Designing a Helical Minibinder for a Bacterial ArsR Family Regulator

The starting design was a 93-residue minibinder that lay against the helices of its target, a bacterial ArsR family transcriptional regulator.

Target sequence: MNVDVFQTLADPTRRRIVEALKGGELSVNDLVARVDIQQSGVSRHLGILQEAGFVQVRPEGTKRLYSLRPEPFQELDAWVTGYRSLWEARLDRFGQALERRRKARTDVPKSEEEPP

Starting design: MTLAEKARRIYRAMKDDEELSPEERQRRRQAWADELRPYFPDDEEEADQLASDGVALLAQAWFLITVVGGIAGNPEYAKMFDRLMERVERFDQ

Computed backbone of the complex, before any changes:
């Protein structure tokens, strides 16, 4: 459970697998068809996702069906919602600083302003 | 090269650093801040802060848009890069 959520989702292939599972349960073969990588690669990534708590497996006959667990995504969404607010405040301060500097450059007489 | 062009290059490069350790990411962030610093003026402390903030805003937007937004499906993240670039592009004017 202490796997870095951001590190786990940084891999593009794991993100594609998660995207495919948004619609419901899929087998490994279903995922191979959808994410266009070999079965051994899909199985390895599913193992990593399962160990990190992002997917769960349900046996159905001779195959296994994978689905998303919602809890790590709920935790991620809550965490980043607060972080996005901080990002927006930083963006506002950064933008104000840029605008002050642009105005100082624009207020210089008549020639084109030097690039910073 | 304008600030906007440099910022877009830095943003595109961030996918190449996905597998880096925290220490390696920090070195890359500092290198990018060094690339942005010449666009900002005479006060060394303020220029360093602006360059660092610019890189941080780009990196955080990239992560939320690419990693979180692609998974969570939240369209508000998709606008973050555009909002940052609006400010940067105005600076270039």
């Amino acid at each position: 459970m202490n796997v870095d959520v951001f590190q786990t989702l940084a891999d593009p292939t794991r993100r594609r697998i998660v995207e495919a599972l948004k619609g419901g349960e899929l087998s490994v073969n279903d995922l191979v068809a959808r994410v266009d990588i070999q079965q051994s690669g899909v199985s390895r990534h599913l193992g990593i996702l399962q160990e990190a708590g992002f997917v769960q497996v349900r046996p159905e006959g001779t195959k296994r069906l994978y689905s998303l667990r919602p809890e790590p995504f709920q935790e991620l969404d809550a965490w980043v919602t607060g972080y996005r607010s901080l990002w927006e405040a930083r963006l506002d301060r950064f933008g104000q600083a840029l605008e002050r500097r642009r105005k100082a450059r624009t207020d210089v007489p008549k020639s084109e302003e030097e690039p910073p | 090269m304008t600030l906007a062009e440099k910022a877009r290059r830095i943003y595109r490069a961030m996918k190449d650093d996905e597998e880096l350790s925290p220490e390696e990411r920090q070195r890359r962030r500092q290198a990018w801040a060094d690339e942005l610093r010449p666009y900002f003026p005479d006060d060394e402390e303020e220029a360093d802060q602006l360059a660092s903030d610019g890189v941080a805003l780009l990196a955080q937007a990239w992560f939320l848009i690419t990693v979180v937004g692609g998974i969570a499906g939240n369209p508000e993240y998709a606008k973050m890069f555009d909002r940052l670039m609006e400010r940067v592009e105005r600076f270039d004017q």

Binder helices 3 and 4 made most of the contacts. The binder's Leu57, Met80 and Leu84 gathered around target Trp87, its Ile71 reached target Leu9, Val18 and Phe73, and its Phe91 rested on target Leu98. All structures and binding outcomes here were computed, and none was measured. Each step altered the best design so far, called the parent sequence.

1. Q60G, A72L and R87V strengthened the modelled interaction and were carried forward. Near the end of helix 3, Leu72 reached target Phe73, Leu76 and Asp77, which alanine had not. In helix 4, Val87 gave up arginine's salt bridge to target Asp92 and packed against target Leu91 and Phe94. Gly60 largely withdrew from target Tyr83 and Trp87. Added hydrophobic packing probably outweighed the losses.

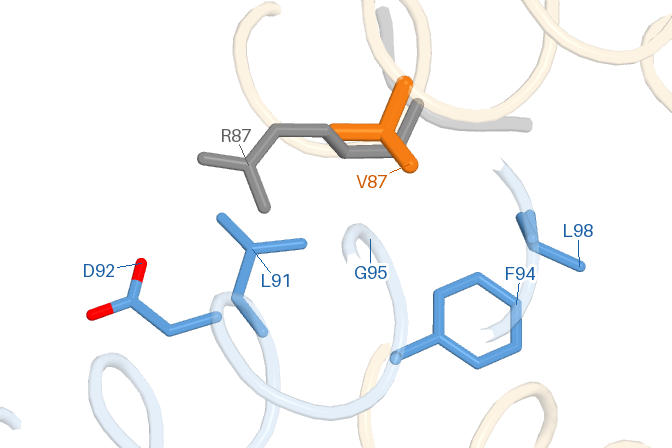
R87V near target Leu91, Asp92 and Phe94, with the old side chain gray, the new one orange and target residues blue. Dashes in these pictures mark polar contacts in a single prediction; the discussion ignores those that don't recur across predictions.

2. With G54L, I71L and F91Y, the modelled interaction was essentially unchanged, and the parent sequence stayed. Binder Leu54 gained packing on target Phe94, and Tyr91 hydrogen-bonded to target Arg101, but Leu71 lost target Phe73. Gains and losses may have cancelled.

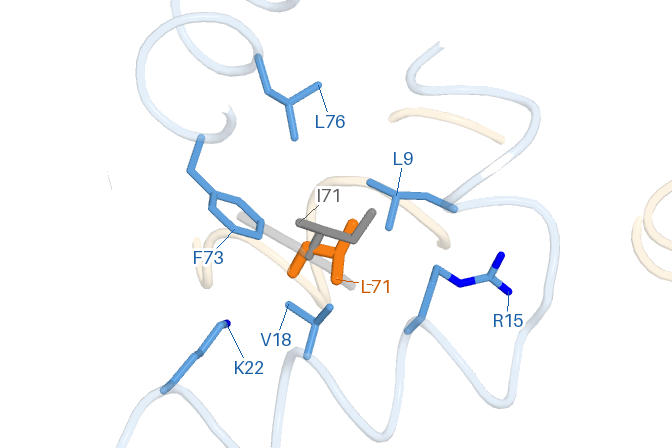
I71L among target Leu9, Arg15 and Phe73.

3. G54S, Y77K and F91L made the design much less likely to bind, by the model, and no reliable complex emerged. The set removed two aromatic rings from helix 4, one lying on target Val80 and Arg84, the other on Leu98 and Arg105. Lysine beside target Arg84 may also have been repelled.

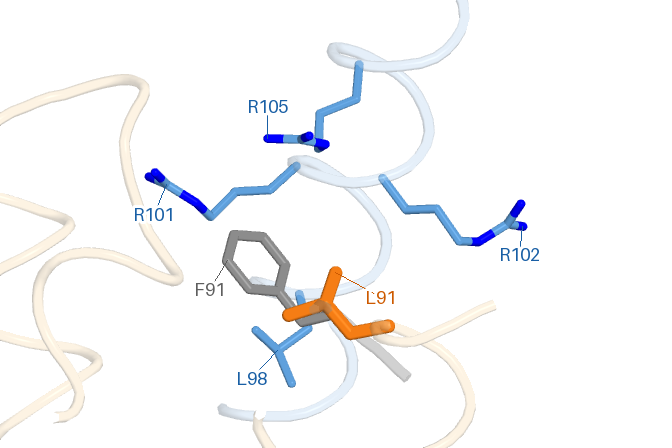
F91L beside target Leu98 and Arg105.

4. After L57K, I71L and F91R, the modelled interaction was far weaker, with no dependable placement. Binder Leu57 had sat among target Trp87, Leu91 and Phe94, a poor environment for lysine's charge. Arginine at binder position 91 would have faced several target arginines.

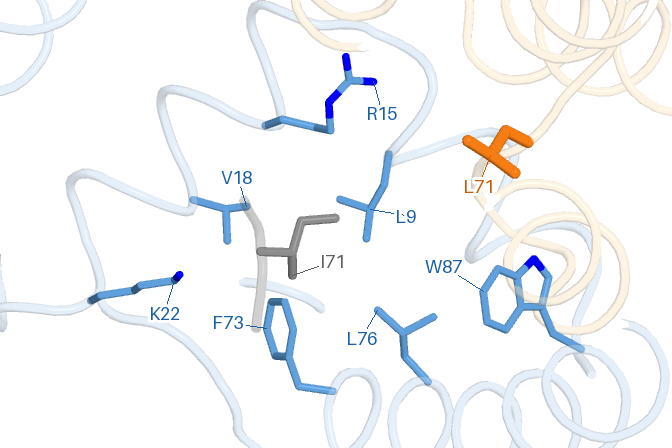
I71L overlaid on the parent's pose, near target Leu9, Val18 and Phe73.

5. E18M, L72Y, L84F and Q93M left the design about as likely to bind, by the model, and were not kept. Binder Met18 lost glutamate's salt bridge to target Arg15. Tyr72 exchanged packing on target Phe73 for a hydrogen bond to the Asp77 backbone, while Phe84 traded target Trp87 for Leu91. Met93 remained peripheral.

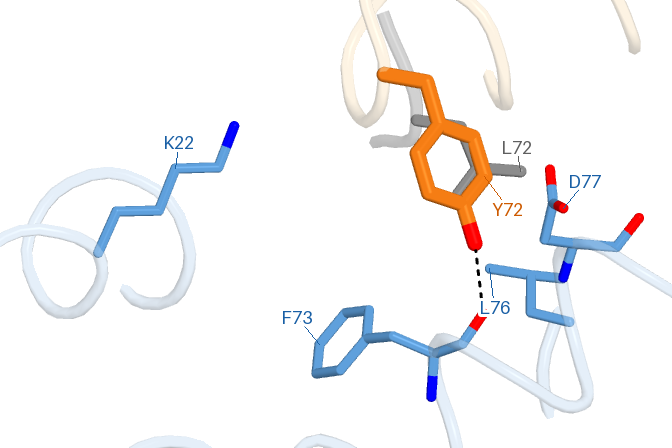
L72Y beside target Phe73, Leu76 and Asp77.

6. The modelled interaction weakened sharply with Y77I, R83Q and R90Y, and the binder's position became uncertain. These helix 4 replacements removed the ring on target Val80 and Arg84, along with the arginines paired with target Glu88 and Glu99. Any of those losses could have mattered.

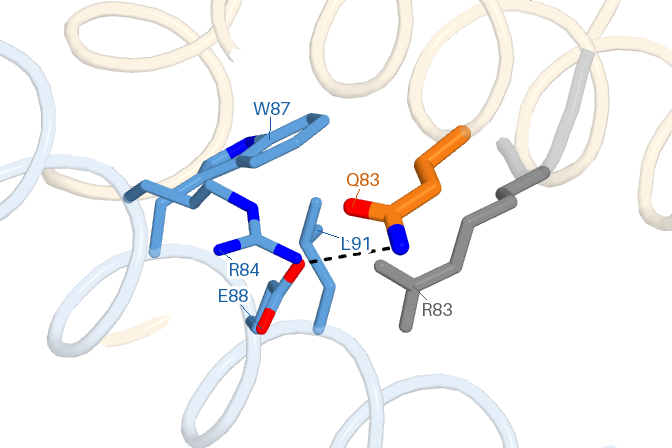
R83Q near target Glu88 and Leu91.

7. E18K, Y77T and D92T also made binding much less likely, by the model, leaving no trustworthy pose. Lys18 put a positive charge where the binder had paired with target Arg15, and threonine offered less surface than Tyr77 for covering target Val80 and Arg84. Binder Asp92 had made no lasting contact.

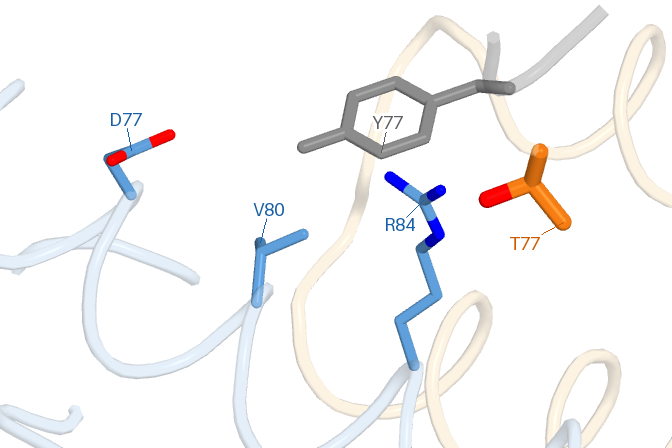
Y77T overlaid on the parent's pose, near target Val80 and Arg84.

8. E18Y, Y77H and Q93E made little difference to the modelled interaction and were set aside. Binder Tyr18 packed on target Ala10 in place of Pro12 and Arg15, so glutamate's salt bridge appeared dispensable. His77 lost target Val80 but kept a flat ring against Arg84. Glu93 only grazed target Arg105.

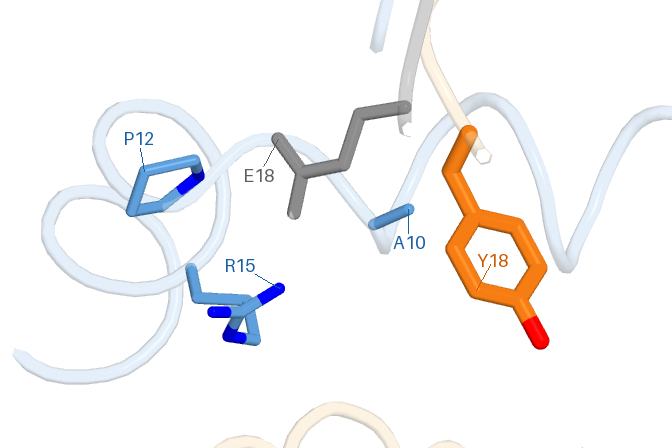
E18Y near target Ala10, Pro12 and Arg15.

9. D43S, L57F, E76D and L84I produced a far weaker modelled interaction and no credible complex. Both binder leucines had fitted against target Trp87 and Phe94, where a bulky ring or a differently branched chain may have fitted badly. Asp76 shortened the side chain that reached target Arg84, whereas binder Asp43 had been marginal.

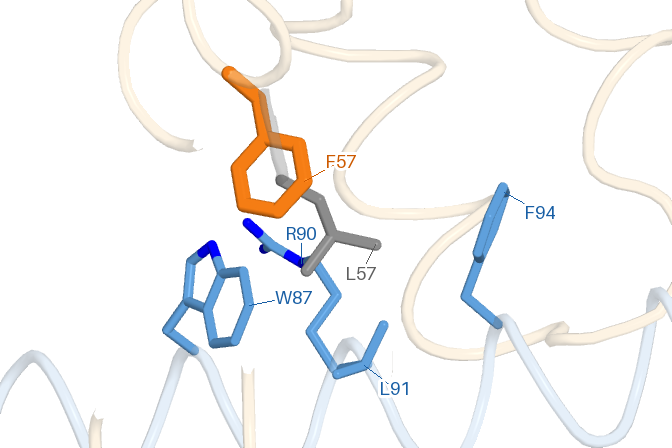
L57F overlaid on the parent's pose, among target Trp87, Leu91 and Phe94.

10. With E18S, V68I, E76D and D92N, the design was much less likely to bind, by the model, and could not be placed reliably. Binder Val68 had touched target Val80, and isoleucine added just one carbon. The shorter Asp76 may have missed target Arg84, although E76D was never tested alone.

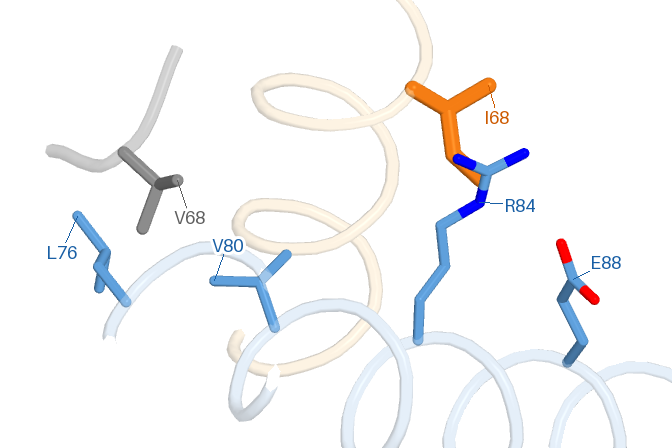
V68I overlaid on the parent's pose, near target Leu76 and Val80.

11. G69H, G70A and F91M weakened the modelled interaction. Binder His69 merely brushed target Lys22, and Ala70 kept the backbone hydrogen bond to it. Met91 held target Leu98 and reached Arg102, but lost both packing and a backbone hydrogen bond with Arg105, suggesting that a ring served better there.

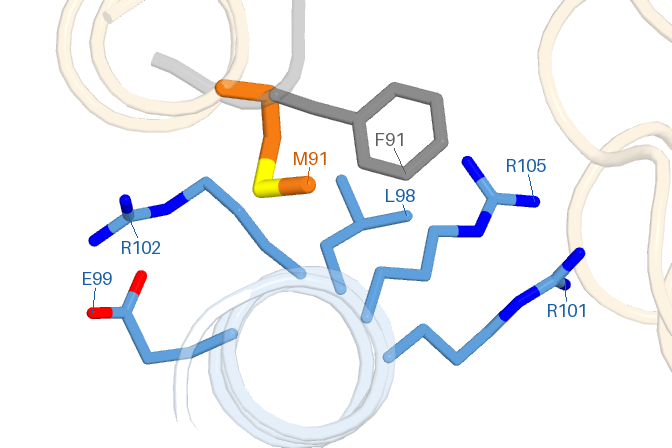
F91M near target Leu98, Arg102 and Arg105.

12. F63L, V68F, G70P and F91Y made the design more likely to bind, by the model, and it became the parent sequence. In helix 3, Leu63 let go of target Phe6 and Trp79, while Phe68 spread across target Leu76, Trp79 and Val80. Pro70 added packing on target Glu19. Tyr91 gained a hydrogen bond to target Arg105. F91Y had also appeared in the neutral step 2, so the gain may have depended on the helix 3 changes.

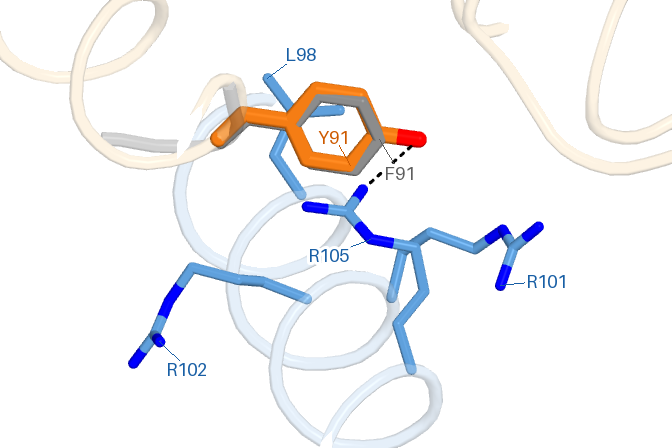
F91Y beside target Leu98, Arg101 and Arg105.

13. I71L, M80F and R90Y left the modelled interaction much weaker. Binder Leu71 lost target Phe73, and Tyr90 exchanged the salt bridge with target Glu99 for hydrogen bonds to Arg102. Phe80 reached target Glu88 and Leu91, while binder Leu57 lost its backbone hydrogen bond to target Trp87. The larger ring may have displaced helix 3.

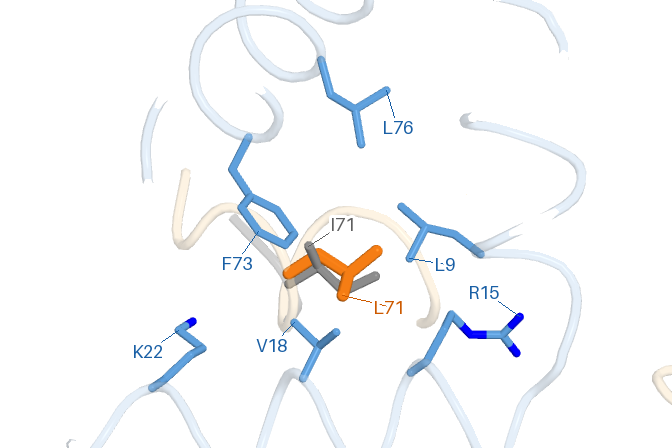
I71L near target Arg15, Val18 and Phe73.

14. Binding became far less likely, by the model, with D53A, L64M, Y77F and Y91R, and no convincing pose remained. Ala53 removed a salt bridge to target Arg90, and Arg91 brought positive charge toward target Arg101 and Arg105. The milder replacements altered residues lying on target Tyr83, Val80 and Arg84, and their share was unclear.

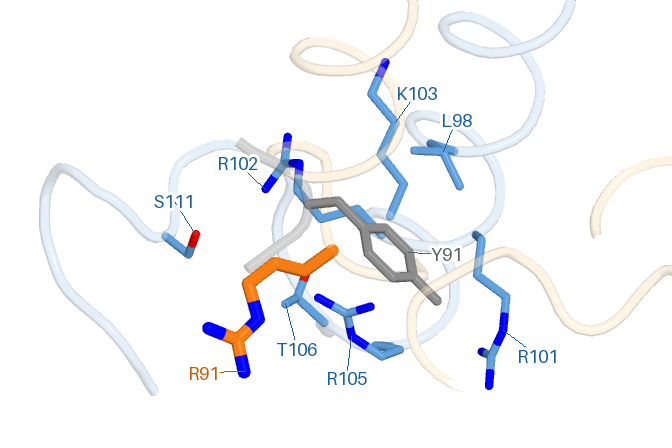
Y91R overlaid on the parent's pose, near target Leu98, Arg101 and Arg105.

15. E18Y, M80F and L84Q greatly weakened the modelled interaction, and the binder shifted. Its Tyr18 lay along target Ala10 to Pro12, and Phe80 kept methionine's partners. Gln84 lost target Phe94, as did binder Leu50. A polar amide probably suited this hydrophobic patch poorly, though Phe80 may have contributed.

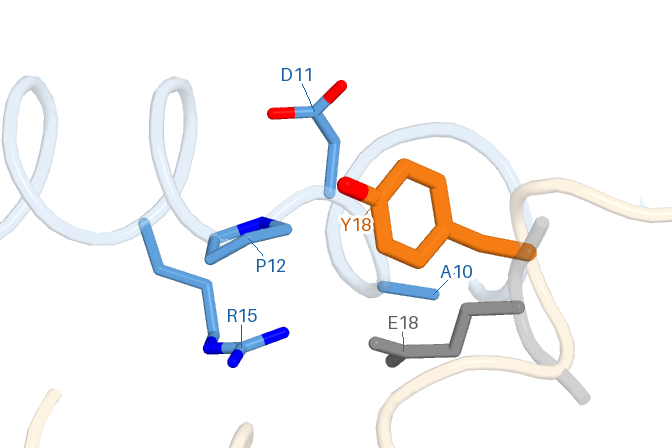
E18Y near target Ala10, Asp11 and Pro12.

16. The modelled interaction grew stronger with R29D, S52A and M80A, which were carried forward. Neither binder position 29 nor 52 made lasting contact, and Ala80 kept target Trp87 while releasing Arg84. Binder Asp16 took over the salt bridge to target Arg15, and Tyr77 hydrogen-bonded to target Asp77. A smaller residue may have let the binder settle, but the contacts did not establish the cause.

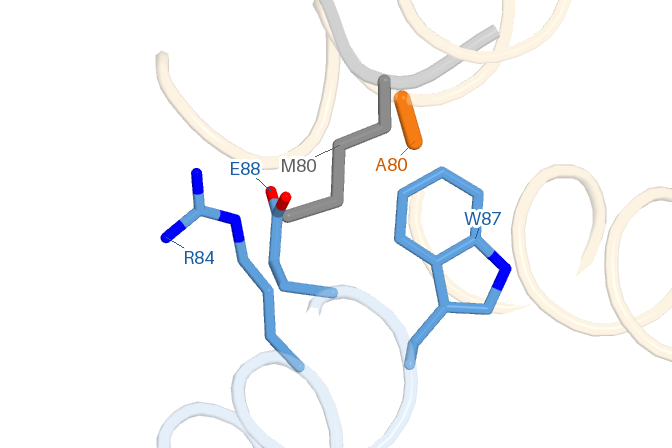
M80A beside target Arg84 and Trp87.

17. A47G, G54L and A80F made the design much less likely to bind, by the model. Binder Gly47 lost a faint contact, and Leu54 packed on target Phe94. Phe80 again reached target Glu88 and Leu91, while helix 3 lost its salt bridge to target Arg90 and its hydrogen bond to Trp87. Since G54L had been tolerated in step 2, crowding by Phe80 was a plausible cause.

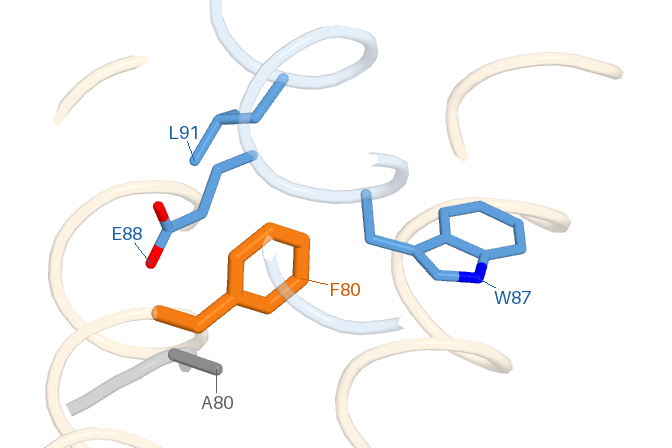
A80F near target Trp87, Glu88 and Leu91.

The best design came from step 16 and combined the replacements of steps 1, 12 and 16. Its modelled interaction was far stronger than the starting design's, and its interface was predicted with confidence.

Final design: MTLAEKARRIYRAMKDDEELSPEERQRRDQAWADELRPYFPDDEEEADQLAADGVALLAGAWLLITVFGPILGNPEYAKAFDRLMEVVERYDQ

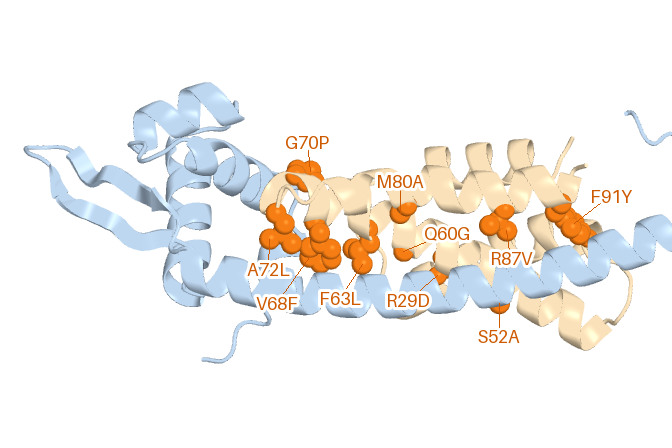
The final complex, with the target pale blue, the binder pale orange and side chains that differ from the start as orange spheres.

Because replacements came in groups, preferences at single positions remained inferences. The predictions favored hydrophobic binder residues over two target patches: Leu57, Leu84 and Val87 on the surface formed by Trp87, Leu91 and Phe94, and Phe68 and Leu72 on Leu76 and Val80. They favored a small residue at binder position 80, tyrosine or histidine at 77, and tyrosine or phenylalanine at 91. Around these, the best design paired binder Asp16, Asp53 and Glu76 with target arginines, and binder Arg83 and Arg90 with target glutamates. The predictions argued against phenylalanine at 80, replacing Leu57, a polar residue at 84, shortening Glu76, and positive charge at 91.